# Mutating a minibinder against a Reinekea acyl dehydratase

The starting design is a 72-residue minibinder with helical segments, aspartate-rich stretches and no reliably modelled position on its target, an acyl dehydratase from Reinekea. The structures here are models, so every effect on binding is a prediction rather than a measurement.

Target sequence: MLNDNPIPANTLANDLANDLRVGDPLPIFDFEVSAAQVFMYSAITWNRHQIHYNQAQARAEGHADIVVQRGLLGNLLVRYINSYFDNIYIETLAWKVVSSLTPGQVIQCTASVIDISGSGWQQALRLHLSLKHKERLICDASAAIRGRHRADVLVPYNWGSEGV

Starting design: DDDDDDGDAFQIILNLLNQFFDMWDDPSLSGKEKAKYAKHLIKTAQKALSKARSFFDDDDDDDYRVKFPRLN

A model of the two together, with the target as the first chain:
Amino acid sequence: MLNDNPIPANTLANDLANDLRVGDPLPIFDFEVSAAQVFMYSAITWNRHQIHYNQAQARAEGHADIVVQRGLLGNLLVRYINSYFDNIYIETLAWKVVSSLTPGQVIQCTASVIDISGSGWQQALRLHLSLKHKERLICDASAAIRGRHRADVLVPYNWGSEGV
Amino acid sequence: DDDDDDGDAFQIILNLLNQFFDMWDDPSLSGKEKAKYAKHLIKTAQKALSKARSFFDDDDDDDYRVKFPRLN
Repeated sequence: MLNDNPIPANTLANDLANDLRVGDPLPIFDFEVSAAQVFMYSAITWNRHQIHYNQAQARAEGHADIVVQRGLLGNLLVRYINSYFDNIYIETLAWKVVSSLTPGQVIQCTASVIDISGSGWQQALRLHLSLKHKERLICDASAAIRGRHRADVLVPYNWGSEGV
Repeated sequence: DDDDDDGDAFQIILNLLNQFFDMWDDPSLSGKEKAKYAKHLIKTAQKALSKARSFFDDDDDDDYRVKFPRLN
């Protein structure tokens, strides 16, 4: 006879990485960056290096075509992490761009868990991530993340305090 | 400390750009709402860039590393 639930015996807090183990692959994600997004990134960050929007200049500097910014690739890594993990806080992100990416080239983001420490709401994960176009490695990266509700981690800016 | 300033600026830019790209094709937002949001994004990015412009200049660096500030 099974005694299903007379007294709870479990006092463990929920873990950030329930069902994850070191070495586990995370889901594969495809990204495509348009030339418009690359242009907007340059405009917003005031990056006036012409290789990001001028084909002739990019070719003169030895690139096949215009080049996606290194910072934008960091944005894609952040979007990947946020698309898979809910209610997390990214503590650190490190990445190295090892070859150039042209707008319109589809990149595949893959990741794996390389470390799990702590427990409950204090659990932390370390991830290895990569961005590839077909078989060509574009970006190699690692991240440290912690479990938190997303609403608990706010970037201060004035417009939000107006009730929006 | 200069390292903390770079992390702050990078986090602000990344968060705002992620929100901007999510808004880019949102059909529920009017053009006026998108313009108001873009104005706030530009002002915030310009303030962050004043402290960390060299970080977003990609002429010299092979590697990027950012420590995100903890917010409470």

Each step mutates the working design, the best so far, and is compared with it. Only improvements carry forward.

## T44→M

What does methionine do in place of this threonine in the binder's second helix?

Prediction: The variant binds more weakly and is dropped. Neither version docks convincingly, so the result is uncertain and no contacts explain it.

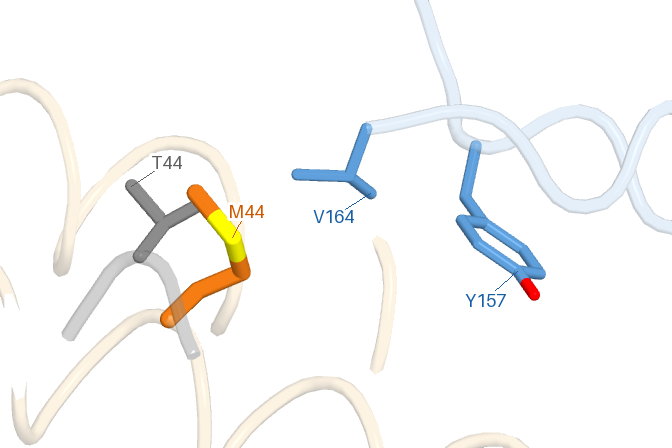
T44→M with target Y157 and V164, showing the old side chain in gray, the new in orange and target residues in blue. Throughout, dashed lines are the polar contacts of just the one model drawn; some don't hold up in repeat predictions, and the text doesn't count them.

## L49→T

How does a small, polar threonine compare with leucine farther along that helix?

Prediction: Binding tightens, and this becomes the working design. A credible pose now emerges, with binder T49 resting against target T45. The shorter side chain may let the helix settle closer.

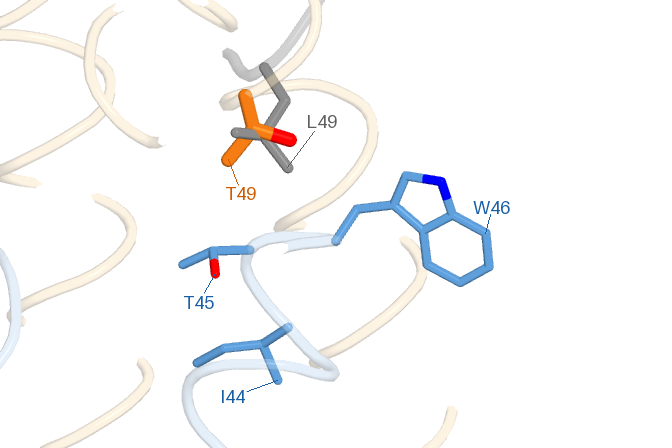
L49→T with target I44, T45 and W46.

## N15→R

What happens when the first helix takes on an arginine?

Prediction: Binding is about the same. Asparagine only grazes target W159, and arginine finds no lasting partner, suggesting a peripheral position.

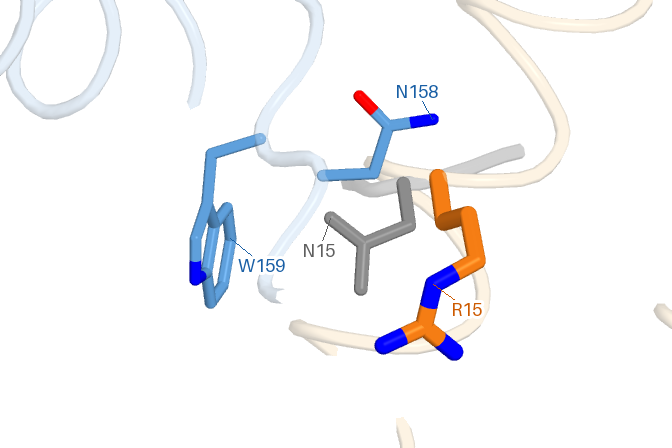
N15→R with target N158 and W159.

## D63→E

Does the length of this acid in the binder's strand matter?

Prediction: Affinity barely moves. Both acids lie against target K96. Binder D62 loses its salt bridge to target R70, while the first helix gains packing on target A36 and M40.

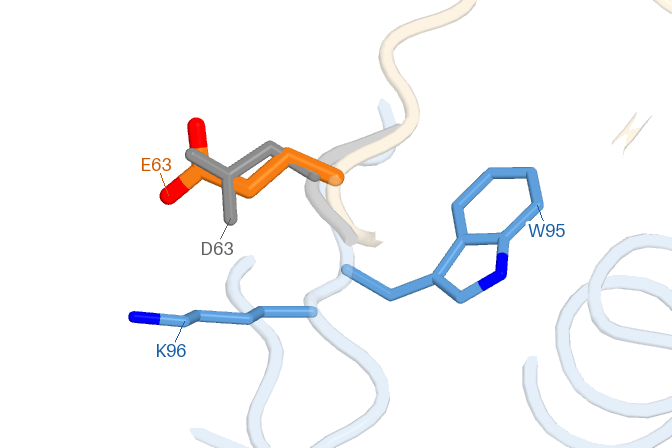
D63→E with target W95 and K96.

## V66→I

What does an extra carbon do elsewhere in the strand?

Prediction: Binding is essentially unchanged. Both residues pack against target W95 and hydrogen-bond to target L93 backbone to backbone, as suits these strand-friendly, branched amino acids.

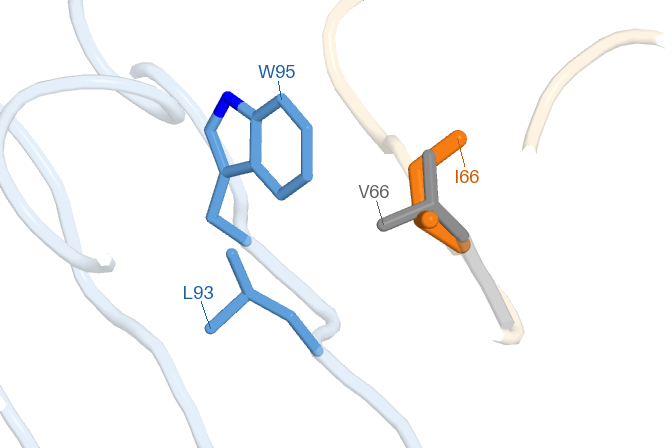
V66→I with target L93 and W95.

## Y37→M, D62→Q and N72→M

How do a mutation in the second helix and two in loops play out together?

Prediction: Affinity stays similar. Binder position 37 loses touch with target V164, and position 72 remains unengaged. Neutral Q62 gives up the salt bridge to target R70 and contacts with target K96 and V97, making a backbone hydrogen bond to R70 instead.

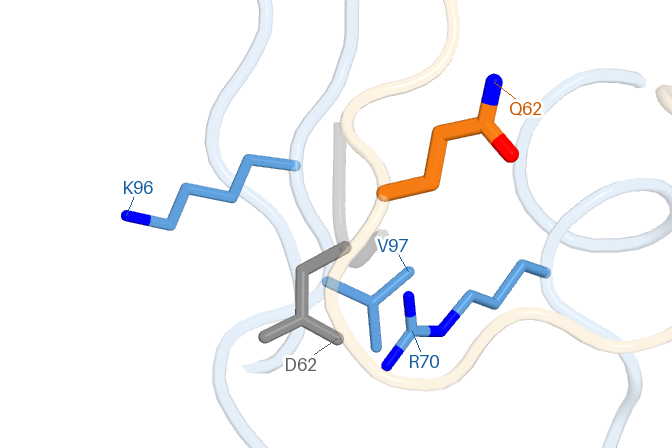
D62→Q with target R70, K96 and V97.

## H40→E

What about a negative charge in the second helix?

Prediction: Binding holds level. Neither histidine nor glutamate contacts the target consistently.

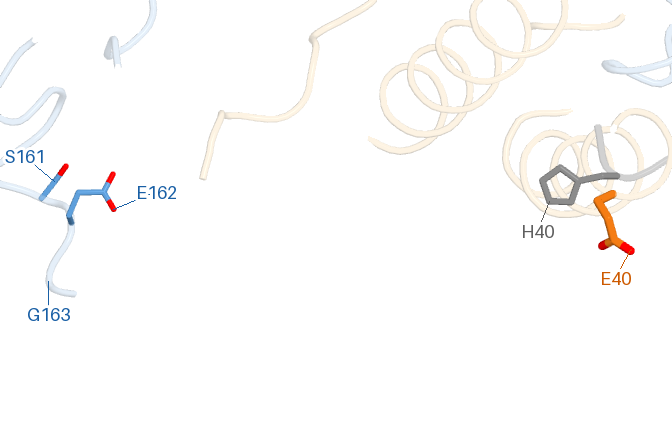
H40→E with target S161, E162 and G163.

## L14→Q

How does an amide compare with leucine on the first helix's contact face?

Prediction: The design binds more tightly, and Q14 is kept. Glutamine preserves leucine's packing against target N75 and V78 and adds hydrogen bonds to N75's side chain and backbone. Satisfying that polar residue probably helps. Binder F10 also packs onto N75, though binder L17 leaves target I44.

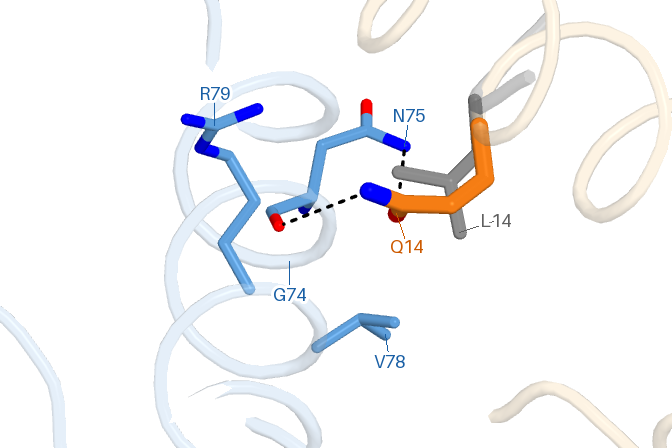
L14→Q with target G74, N75, V78 and R79.

## F20→Y

What does a hydroxyl do on this first-helix ring?

Prediction: Tighter binding earns Y20 a place in the working design. Tyrosine only skims target M40, where phenylalanine packs. Binder F21 and W24 take up that packing, and F21 gains a backbone hydrogen bond to target Q37. Despite contacts lost elsewhere, this rearrangement may be the benefit.

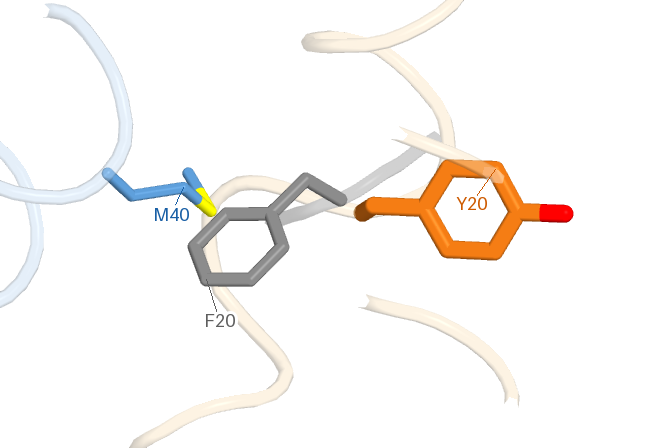
F20→Y with target M40.

## A45→G, D57→N and D63→N

What follows from trimming the second helix's alanine and neutralizing acids in the loop and strand?

Prediction: The trio binds more tightly and is carried forward. Binder G45 has little contact with target I44, which alanine packs against, but neighboring Q46 gains a backbone-to-backbone hydrogen bond with I44. Glycine may permit a closer approach. Binder N57 still bonds to target H49, now through backbone, and N63 stays against target K96. No single mutation can be credited.

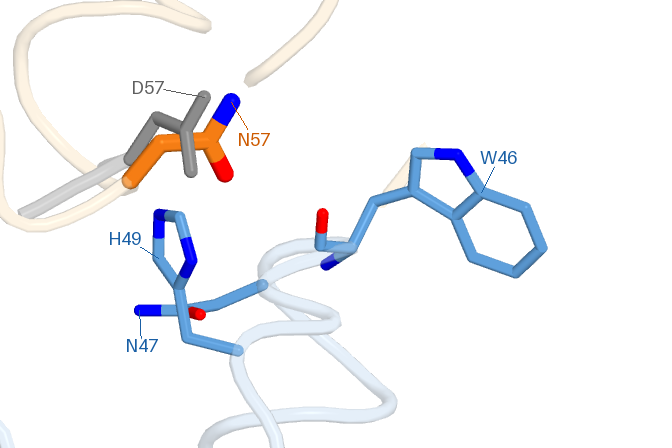
D57→N with target W46, N47 and H49.

## G45→I

How does a branched side chain fare at that same position?

Prediction: Binding is far weaker. The light touch on target I44 gives way to a model with no dependable pose. Since glycine and alanine both allow docking, isoleucine is probably too bulky.

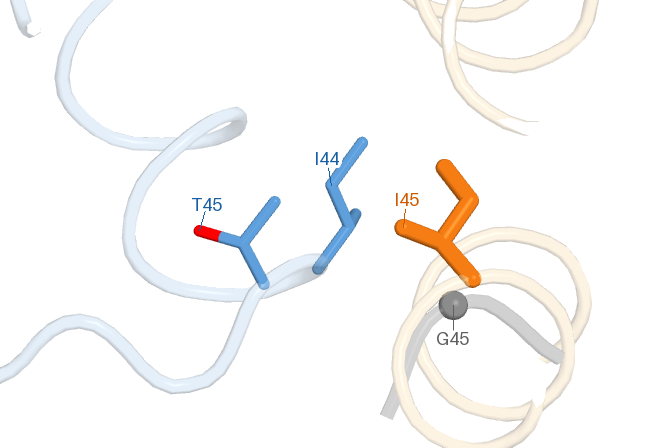
G45→I, overlaid on the earlier design's pose, with target I44 and T45.

## F10→M, F55→K and D62→E

What if rings in the first helix and loop are replaced while a loop acid lengthens?

Prediction: The variant binds much more weakly. Binder M10 retains phenylalanine's partners and adds target V78, but K55 abandons target W95 and E62 loses the salt bridge to target R70. Binder Q14 also loses part of its hold on target N75. Any of these could contribute.

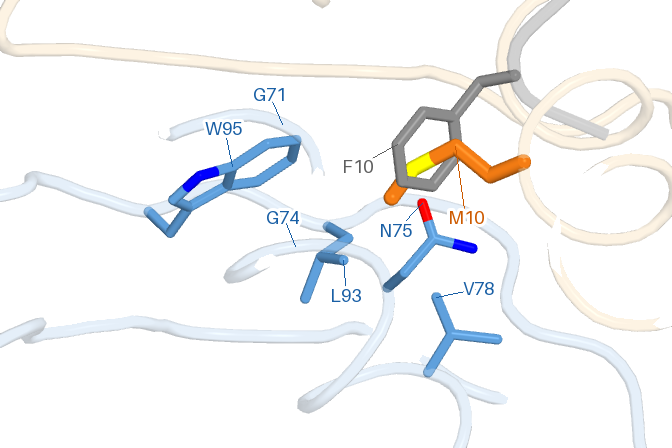
F10→M with target G71, G74, N75, V78, L93 and W95.

## L17→I, N57→R and D59→Y

How does a leucine isomer in the first helix combine with larger loop residues?

Prediction: Binding weakens. Binder I17 still packs on target Y41 and N75, R57 moves from target H49 to W46 and N47, and Y59 gains a backbone hydrogen bond to target R70. Binder F21 and W24 lose contacts, a possible cost that cannot be traced to one mutation.

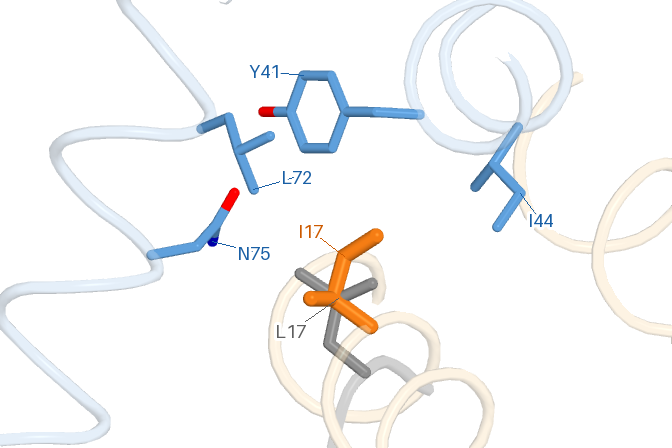
L17→I with target Y41, I44, L72 and N75.

## Q14→W

What does tryptophan make of glutamine's site in the first helix?

Prediction: The design binds far more weakly. The ring lies against target N75 and R79, losing the hydrogen bonds to N75 and packing on target V78. Binder L17 and F21 shed contacts too. Leucine also lacks those bonds, so bulk probably adds to the penalty.

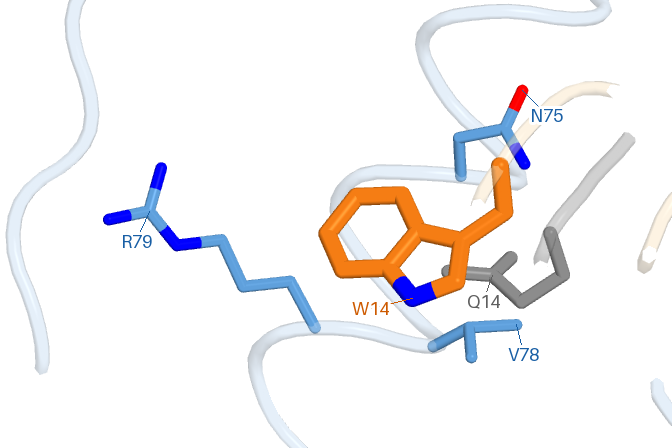
Q14→W with target N75, V78 and R79.

## D61→S

What happens when serine replaces a loop aspartate?

Prediction: Affinity is little changed. A glancing contact with target R70 becomes a backbone hydrogen bond, and the charge here appears dispensable.

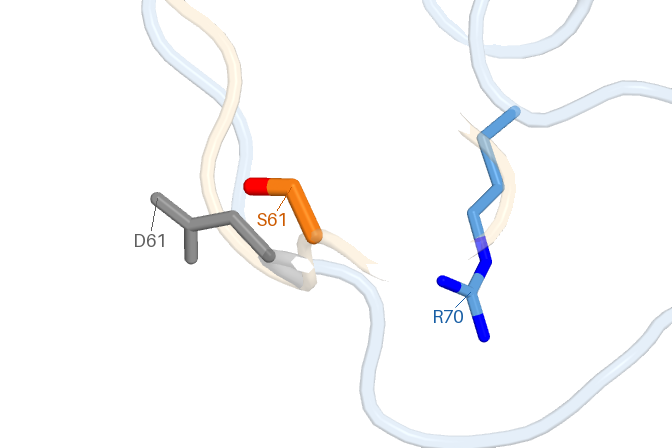
D61→S with target R70.

## F10→H

How does a polar ring compare with phenylalanine in the first helix?

Prediction: The variant binds more weakly. Histidine keeps the packing on target G74, N75 and W95 and adds hydrogen bonds to N75 and the backbone of target G71. These may not repay the cost of burying a polar ring. Binder R53 also approaches the like-charged target R48.

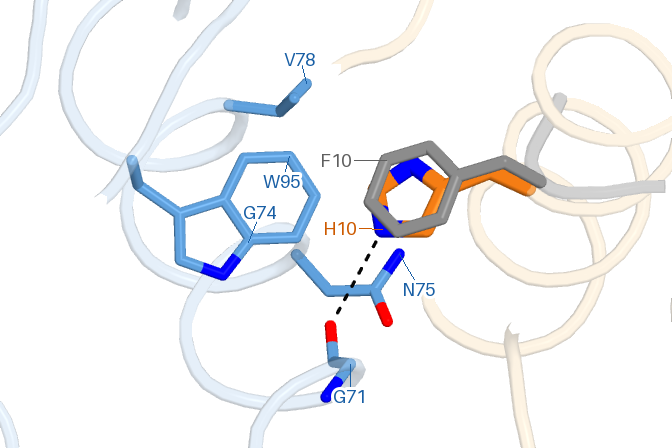
F10→H with target G71, G74, N75, V78 and W95.

## F56→E, D62→E and Y64→H

What comes of glutamates in the loop and histidine in the strand?

Prediction: Binding is much weaker. Binder E56 loses phenylalanine's packing on target Y41 and T45, and H64 no longer reaches target V97. Binder E62 lacks the salt bridge to target R70, but earlier steps tolerate that loss, so reduced aromatic packing is the likelier, though unisolated, cause.

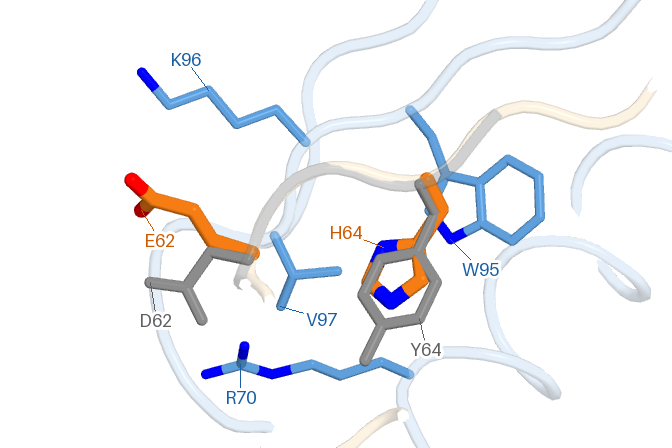
Y64→H and D62→E with target R70, W95, K96 and V97.

## Y37→F

Does this second-helix tyrosine's hydroxyl matter?

Prediction: Binding remains about the same. Neither ring keeps steady contact with the target in this pose.

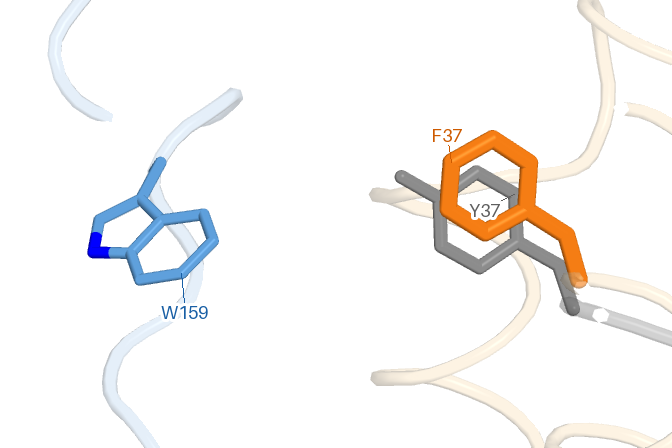
Y37→F with target W159.

## What this target wants from a binder

The best design carries L14→Q, F20→Y, A45→G, L49→T, D57→N and D63→N. It is predicted to bind far more tightly than the start, with a confidently modelled interface.

Final design: DDDDDDGDAFQIIQNLLNQYFDMWDDPSLSGKEKAKYAKHLIKTGQKATSKARSFFNDDDDDNYRVKFPRLN

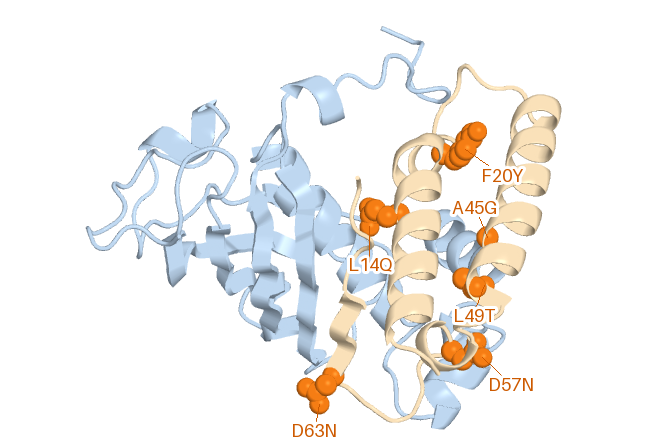
The final complex, with the target pale blue, the binder pale orange and side chains that differ from the start as orange spheres.

On the binder's first helix, the predictions favor hydrophobic F10 against target G74 and W95, and the Q14 amide bonded to target N75. Binder I13 and L17 cover target Y41, while F21 and W24 pack around target Q37, apparently helped by tyrosine at 20. On the second helix, they favor a small residue at 45 and threonine at 49, beside target I44 and T45.

The binder's loop and strand supply aromatic packing: F55 and Y64 against target W95, and F56 against target Y41. The strand also pairs with the target's backbone, accepting valine or isoleucine at 66. Binder positions 15, 37, 40 and 61 tolerate the changes tried.

The predictions argue against bulky residues at binder positions 14 and 45, histidine at 10 and, less certainly, charged replacements for F55 and F56.